Scientist: The target is cytosine deaminase from Alistipes: MSVSSPMNSSAQPCRRIASNRLWTPRGIVRDPLVEVAEGGRILSVRSCGEPDRLPATEFYAGLLVPGFPSDCRAVFERLRAASASLSEQLPGLVRSDGVLVVISGLDYDTLRLTAQSRIRRL

The starting antibody Fv is: VH: QVQLVQSGAEVKKPGSSVKVSCKASGGSLINHPLSWVRQAPGQGLEYLGWIIISSGETKYNEKFKGRVTITADKSTSTAYMELSSLRSEDTAVYYCARLPELIEDPYDDSDYWGQGTMVTVSS VL: DVVMTQSPLSLPVTLGQPASISCRSSQSLDAYGFVGALYWFQQRPGQSPRRLIYKVSNRDSGVPDRFSGSGSGTDFTLKISRVEAEDVGVYYCMQMLEFPDTFGQGTKLEIK

Backbone model:
């Protein structure tokens, strides 16, 4: 019978989310399709160019960032005011107890924030 | 048939270089990171870096940066790993492998390993 | 680099008895909002390694159901419910959440 493990071979994701980019500690994923467990933790990552063809899939334009600090608006405003590069800042900011966010209105080549940039907690 | 086939064993002097080849066949292996991993006699596994044969993109373990060079020949679907300034501590079996990736491949997400290439560094 | 520590390093087992191998990481493998970046490999004598378990607990195709993986955070376990002669070899855990990929030291399983 099942043990108290939070993961098994038949894991049950709560949400399937697509976006333009996903930040990971191993690099940026283009056209990510992620399966997300309760609490915003990522169970699987794939690349999918046509997410609209998949059932029960949410799309958010922007850069997905798992593990963003839970006081995400305050942190984001500080970064935006400094015109920070997310590629430089995120490794030191993301946390195991952080939340999943999407950051929009940024240049995907530089990952630099602008006055147009926005954040949404997912 | 999906496979990785490596060049044969080598015996080298300290201070020289060695270049090991790894030919990829099938399974879209040329589009995935092919990793180089070594195993000294009686020891565990140590990661060196990877290459994507189709693009030439590489990444190196910083511990070996400056001594290891990983290249590819797309026309022959072959990756190469060159280790310079050899020391006796570099004596090991060198493997090329397709290891787990963060991005899943829905058609084939299996691991594949070459047969290994023994490199012996002795005077 | 993430350090992976296995115990025991040597595991003599009587045929038909269970075996258990522990793997501990120097930092949580649930970091950055990811789960399950922990893998188990088997290397039989004279052979290349092969993957047994992916994402902590999922058996690869062709791996007998006597093998099971479990754990989270920094603590992981590979269990063999009844050891068979073909299970002789060295077992490695590996993390791939942070580059470079790192392996445990290996656990050599032998029949006593």
């Amino acid at each position: 019978m099942s043990v108290s493990s939070p993961m098994n071979s038949s894991a049950q994701p709560c949400r399937r989310i697509a976006s333009n980019r996903l930040w990971t500690p191993r690099g940026i994923v283009r056209d990510p399709l992620v399966e997300v467990a309760e609490g915003g933790r990522i169970l699987s990552v794939r690349s999918c160019g046509e997410p609209d063809r998949l059932p029960a899939t949410e799309f958010y334009a922007g850069l997905l960032v798992p593990g963003f600090p839970s006081d995400c608006r305050a942190v984001f405003e500080r970064l935006r005011a400094a015109s920070a590069s997310l590629s430089e800042q995120l490794p030191g900011l993301v946390r195991s107890d952080g939340v999943l966010v999407v950051i929009s209105g940024l240049d995907y080549d530089t990952l630099r924030l602008t006055a147009q940039s926005r954040i949404r907690r997912l | 048939q999906v496979q990785l086939v490596q060049s044969g064993a080598e015996v080298k002097k300290p201070g020289s270089s060695v270049k090991v080849s790894c030919k990829a066949s099938g399974g879209s292996l040329i589009n995935h990171p092919l990793s180089w991993v070594r195993q000294a006699p009686g020891q565990g596994l140590e990661y060196l870096g990877w290459i994507i044969i189709s693009s030439g993109e590489t990444k190196y373990n910083e511990k070996f940066k400056g001594r290891v060079t990983i290249t590819a020949d797309k026309s022959t679907s072959t990756a190469y790993m060159e280790l310079s300034s050899l020391r006796s501590e570099d004596t090991a079996v060198y493997y090329c492998a397709r290891l787990p990736e963060l991005i899943e491949d829905p058609y084939d997400d299996s691991d594949y390993w070459g047969q290994g290439t023994m490199v012996t560094v002795s005077s | 680099d993430v350090v992976m520590t296995q115990s025991p390093l040597s595991l003599p087992v009587t045929l038909g008895q269970p075996a258990s191998i522990s793997c501990r990481s120097s930092q949580s493998l649930d970091a950055y909002g990811f789960v399950g970046a922990l893998y188990w490999f088997q290397q039989r004598p004279g052979q290349s390694p092969r993957r047994l378990i992916y994402k902590v607990s999922n058996r690869d195709s062709g791996v007998p159901d006597r093998f099971s993986g479990s754990g989270s955070g920094t603590d992981f376990t590979l269990k063999i419910s009844r050891v068979e002669a073909e299970d002789v070899g060295v077992y490695y855990c590996m993390q791939m959440l942070e580059f470079p990929d790192t392996f445990g030291q290996g656990t050599k399983l032998e029949i006593k």

All structures and binding outcomes here are computed, not measured.

Numbering sequentially along each chain, the first replacement is p.Glu104Arg in CDR-H3 of the binder's heavy chain (HC). The glutamate forms a backbone-to-backbone hydrogen bond with target Val45. Will arginine let the binder engage the target more strongly?

Colleague: No, less strongly, by prediction. Arginine loses that bond and only grazes target Val45, Arg46 and Ser47, although HC Ile103 gains contact with target Val45. A positive charge near the target's Arg46 may push the backbone out of position. The starting design remains the baseline.

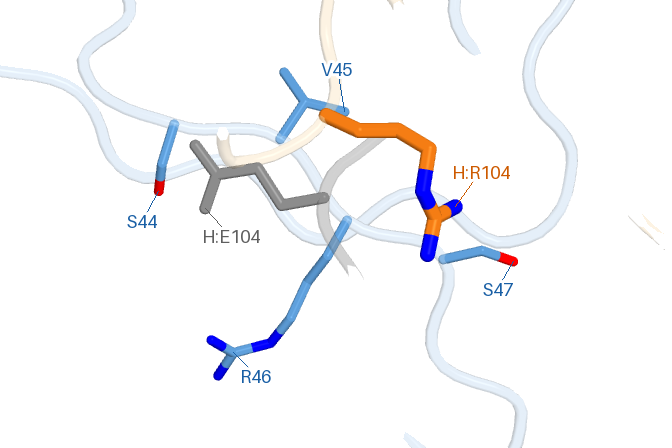
HC p.Glu104Arg, with the old side chain in gray, the new one in orange, and target Ser44, Val45, Arg46 and Ser47 in blue. Only one of the repeated predictions is pictured each time, with dashes for its possible hydrogen bonds; the description keeps to bonds found in a majority of the models.

Scientist: In the light chain (LC), Asp101 of CDR-L3 forms a salt bridge with target Arg26. How does p.Asp101Gln change binding?

Colleague: It sharply erodes predicted binding, and no reliable bound arrangement emerges. Glutamine can hydrogen-bond but is neutral, so the likely cost is the lost charge pairing.

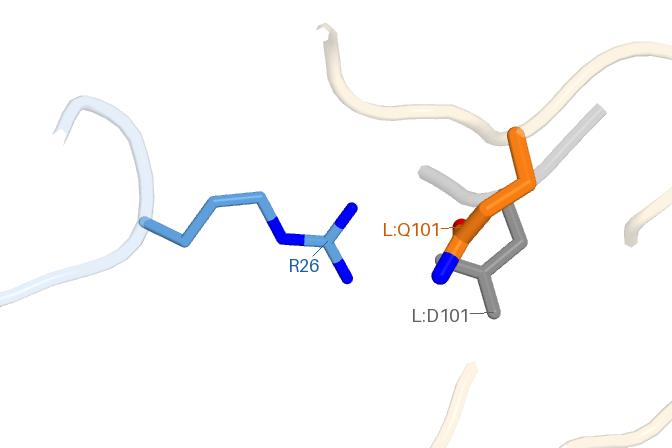
LC p.Asp101Gln beside target Arg26.

Scientist: LC Lys55, in CDR-L2, hydrogen-bonds to the backbone of target Leu43. Weaker or stronger with p.Lys55Tyr?

Colleague: Far weaker in the prediction, with the binder's placement uncertain. Lysine's flexible chain can bring its amine to a backbone carbonyl, a geometry that a rigid ring probably cannot reproduce.

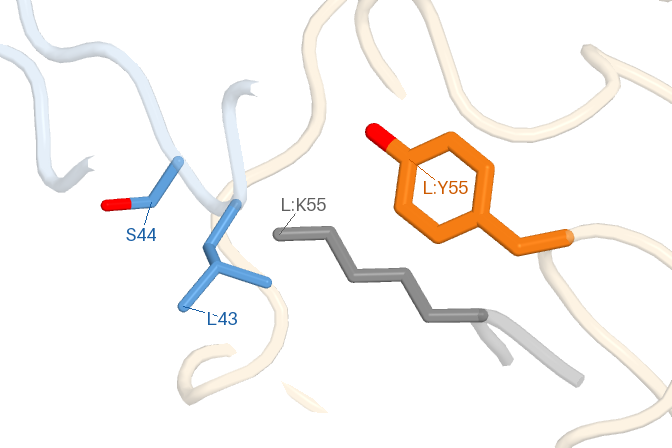
LC p.Lys55Tyr with target Leu43 and Ser44.

Scientist: HC Ile103 in CDR-H3 rests against target Val29 and Arg46. LC Met96 in CDR-L3 lies against target Arg26 and hydrogen-bonds to it through its own backbone. Will HC p.Ile103Tyr/LC p.Met96Asn make the binder hold more strongly?

Colleague: No, it is expected to hold much less strongly, and there is no trustworthy complex to inspect. Tyrosine might crowd its neighbors, or asparagine might unsettle CDR-L3, but this variant cannot separate the two.

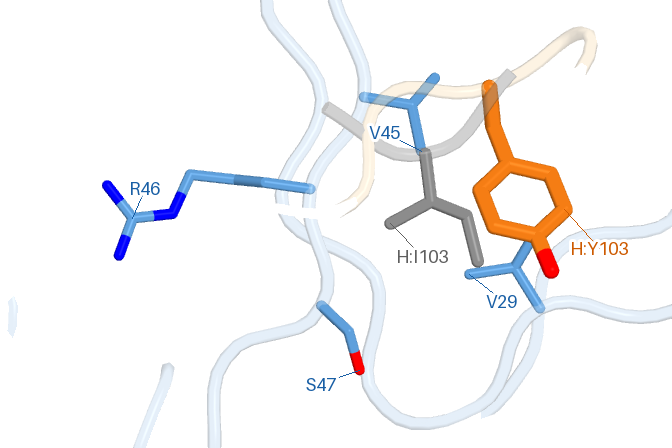
HC p.Ile103Tyr among target Val29, Val45, Arg46 and Ser47.

Scientist: LC p.Lys55Val/p.Phe99Tyr replaces the lysine bonded to target Leu43 and a CDR-L3 ring that leans on target Arg26. What does that do to binding?

Colleague: It erodes computed binding severely, leaving no dependable binding mode. Valine cannot supply lysine's side-chain hydrogen bond, which fits the earlier result at LC position 55. The added hydroxyl at LC position 99 could also contribute.

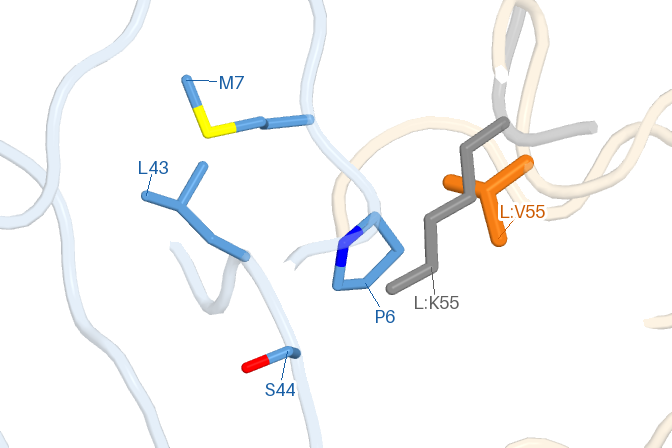
LC p.Lys55Val with target Pro6, Met7, Leu43 and Ser44.

Scientist: Back to HC Ile103, against target Val29 and Arg46. Is the binder weaker or stronger with p.Ile103Lys alone?

Colleague: Stronger, as modelled, and this becomes the baseline. Lysine keeps both contacts and adds target Val45, while LC Met96 loses its packing against target Arg26 but retains the hydrogen bond. Lysine's long, unbranched stem may fit this surface better while letting its charge avoid target Arg46.

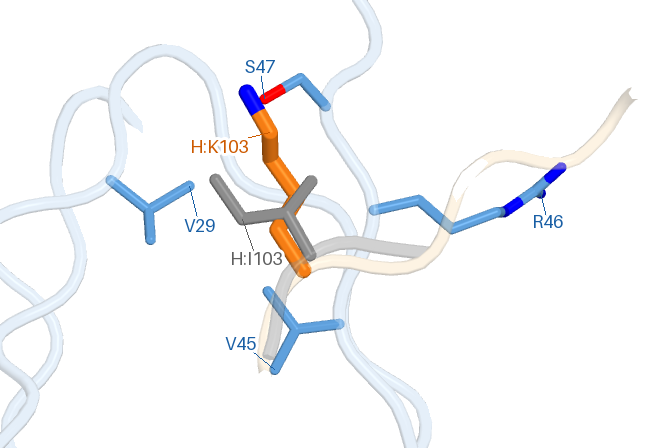
HC p.Ile103Lys among target Val29, Val45, Arg46 and Ser47.

Scientist: On that baseline, LC p.Asp101Tyr replaces the salt-bridge partner of target Arg26. Will the binder engage more strongly?

Colleague: No, far less strongly, according to the prediction, which cannot place it with confidence. Aromatic rings can stack against arginine, but neither tyrosine nor glutamine substitutes for aspartate here. That suggests a need for a compact, negative side chain.

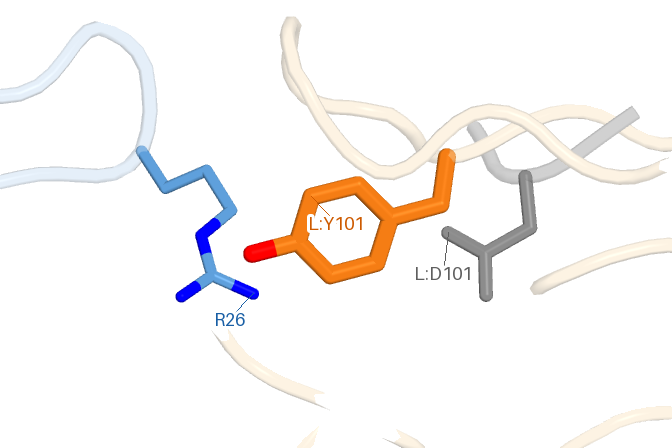
LC p.Asp101Tyr beside target Arg26.

Scientist: In CDR-L1, LC Asp30 only brushes target Arg41 and Ser96, while LC Phe34 nestles against target Thr24, Pro25, Ile42 and Pro66. Briefly, how does p.Asp30Phe/p.Phe34Arg affect binding?

Colleague: It greatly erodes expected binding, and the new contacts are unresolved. Putting charged arginine into a largely nonpolar patch is a plausible cause, though neither replacement is examined alone.

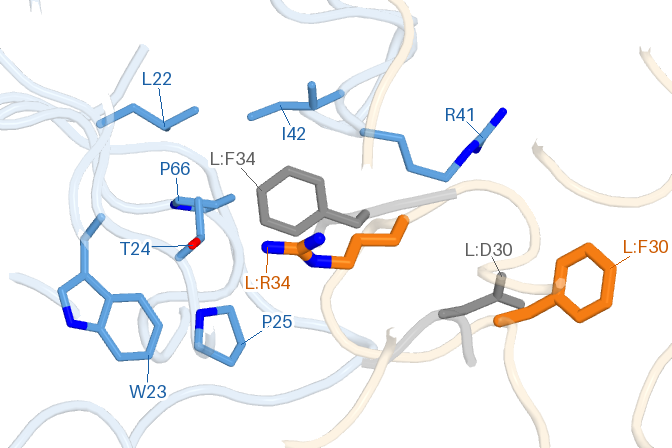
LC p.Asp30Phe/p.Phe34Arg with target residues including Thr24, Pro25, Arg41, Ile42 and Pro66.

Scientist: HC Ser54 in CDR-H2 has no persistent target contact, and LC Glu98 in CDR-L3 just skims target Arg26. Weaker or stronger with HC p.Ser54Ala/LC p.Glu98Phe?

Colleague: Neither: predicted binding is about the same, so the baseline stays. Alanine makes no lasting contact, phenylalanine still only skims target Arg26, and LC Val35 loses its packing against target Leu43. Both replaced positions seem peripheral.

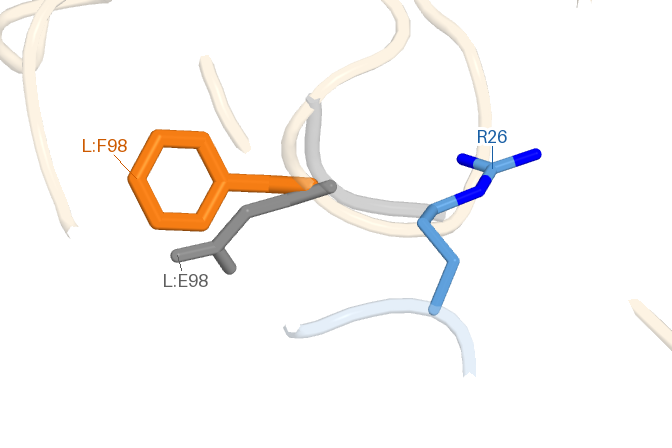
LC p.Glu98Phe with target Arg26.

Scientist: LC Gly33 in CDR-L1 hydrogen-bonds with target Ile42, backbone to backbone. Will p.Gly33Arg give a stronger grip?

Colleague: No, the computed grip is much weaker, with no convincing docked structure. Glycine permits close approach and unusual backbone angles, so a large side chain may prevent the two backbones from pairing.

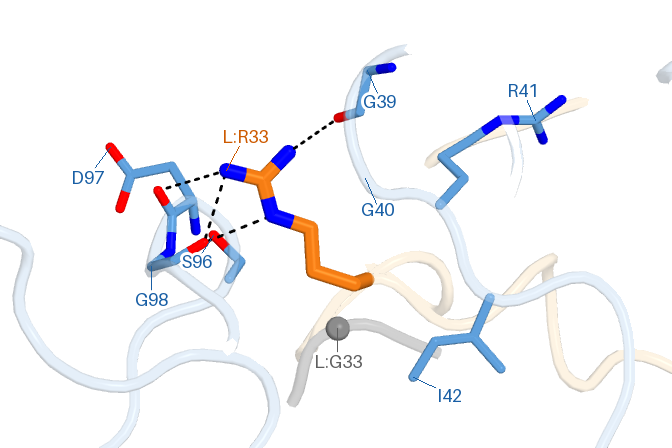
LC p.Gly33Arg with target residues including Gly40, Arg41, Ile42 and Ser96.

Scientist: HC Tyr107 in CDR-H3 makes no consistent target contact, and LC Met96 has its backbone bond to target Arg26. How does HC p.Tyr107Glu/LC p.Met96Ile alter binding?

Colleague: It boosts predicted binding, and both replacements join the baseline. Isoleucine keeps the backbone bond and glutamate finds no regular partner on the target. The contacts do not explain the gain, and neither replacement can take sole credit.

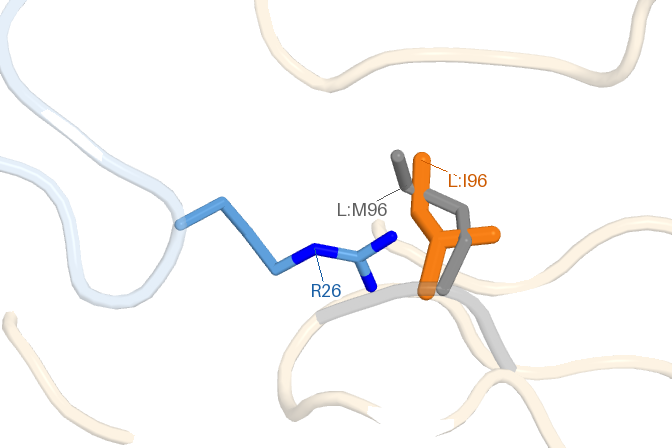
LC p.Met96Ile beside target Arg26.

Scientist: HC Lys103 now lies along target Val29, Val45 and Arg46. With p.Lys103Ile restoring the original residue in this background, is binding weaker or stronger?

Colleague: Far weaker, by prediction, so lysine stays. Isoleucine touches the same residues, but the light chain suffers: LC Phe34 loses contact with target Pro66, and the hydrogen bonds from LC Val35 to target Ile42 and LC Lys55 to target Leu43 disappear. Lysine at HC position 103 may therefore help seat the whole binder.

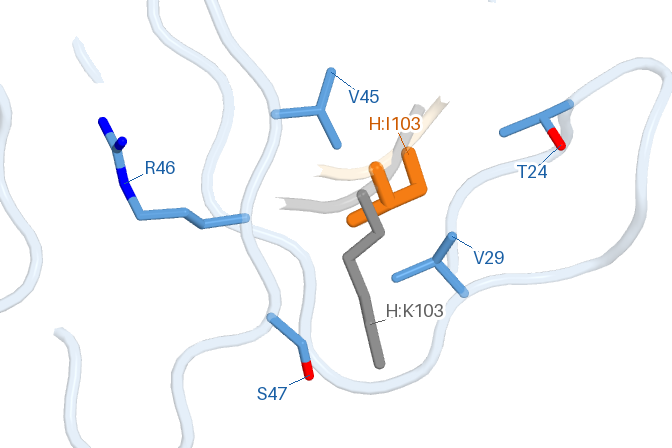
HC p.Lys103Ile with target Thr24, Val29, Val45, Arg46 and Ser47.

Scientist: LC Ala37 in CDR-L1 has no sustained contact with the target. Will p.Ala37Phe let the binder engage more strongly?

Colleague: Yes, more strongly in the prediction, making this the baseline. Phenylalanine settles against target Leu43, although HC Leu102 loses its packing against target Pro25. The ring probably covers nonpolar surface that alanine is too short to reach.

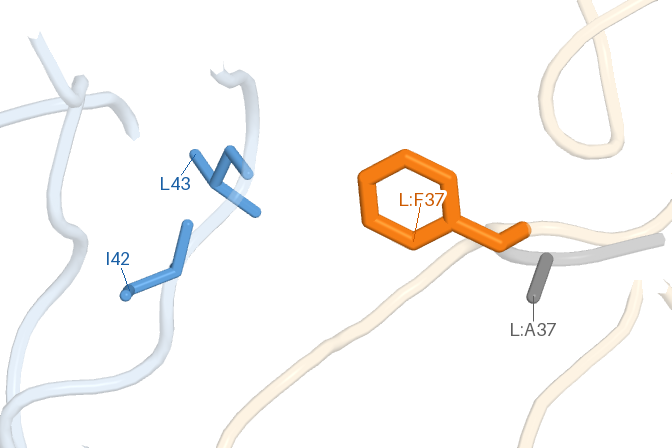
LC p.Ala37Phe with target Ile42 and Leu43.

Scientist: LC Ala31, also in CDR-L1, makes only glancing contact with target Ser96. What does p.Ala31Ser do to binding?

Colleague: It leaves modelled binding roughly as is and is not carried forward. Serine's contact is just as marginal. HC Leu102 trades target Arg26 for Val45, and LC Phe34 adds target Leu22 and Val45, apparently a rearrangement without net benefit.

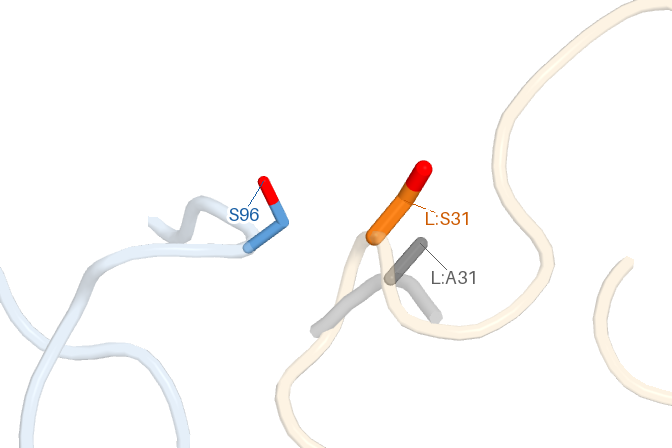
LC p.Ala31Ser with target Ser96.

Scientist: Which design is best overall?

Colleague: The one carrying HC p.Ile103Lys/p.Tyr107Glu and LC p.Ala37Phe/p.Met96Ile. It is predicted to bind far better than the starting design, with a confidently modelled interface. Its sequence is: VH: QVQLVQSGAEVKKPGSSVKVSCKASGGSLINHPLSWVRQAPGQGLEYLGWIIISSGETKYNEKFKGRVTITADKSTSTAYMELSSLRSEDTAVYYCARLPELKEDPEDDSDYWGQGTMVTVSS VL: DVVMTQSPLSLPVTLGQPASISCRSSQSLDAYGFVGFLYWFQQRPGQSPRRLIYKVSNRDSGVPDRFSGSGSGTDFTLKISRVEAEDVGVYYCMQILEFPDTFGQGTKLEIK

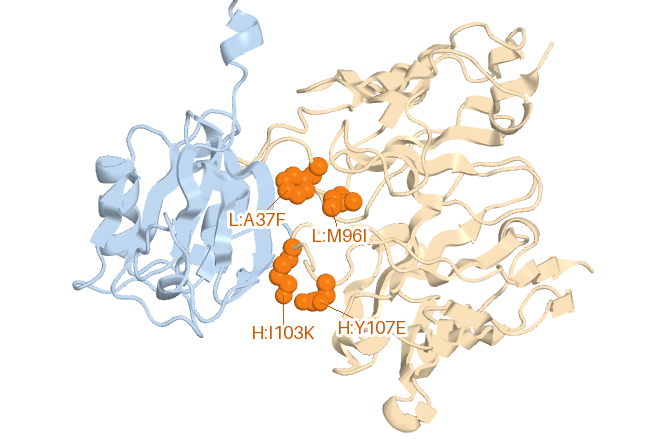
The whole final complex, with the target in pale blue, the binder in pale orange and side chains that differ from the start as orange spheres.

Scientist: What does this target want from a binder?

Colleague: The predictions favor hydrogen bonds to the backbone of its strand from Ile42 to Val45, supplied by the backbones of LC Gly33, LC Val35 and HC Glu104 and the side chain of LC Lys55. Around these, they favor aromatic cover: LC Tyr32 on target Trp23, Pro25 and Val94, LC Phe34 on the patch around target Ile42 and Pro66, and LC Phe37 on target Leu43. Target Arg26 is best served by a short acid at LC position 101, with LC Phe99 and HC Leu102 alongside and a backbone bond from LC Ile96, whose benefit appears together with HC Glu107. At HC position 103, long, flexible lysine is preferred to branched isoleucine.

The predictions argue against neutralizing LC Asp101, replacing LC Lys55, adding bulk at LC Gly33 or putting arginine at HC position 104. Arginine at LC position 34 also looks risky, though that evidence comes only from a paired replacement.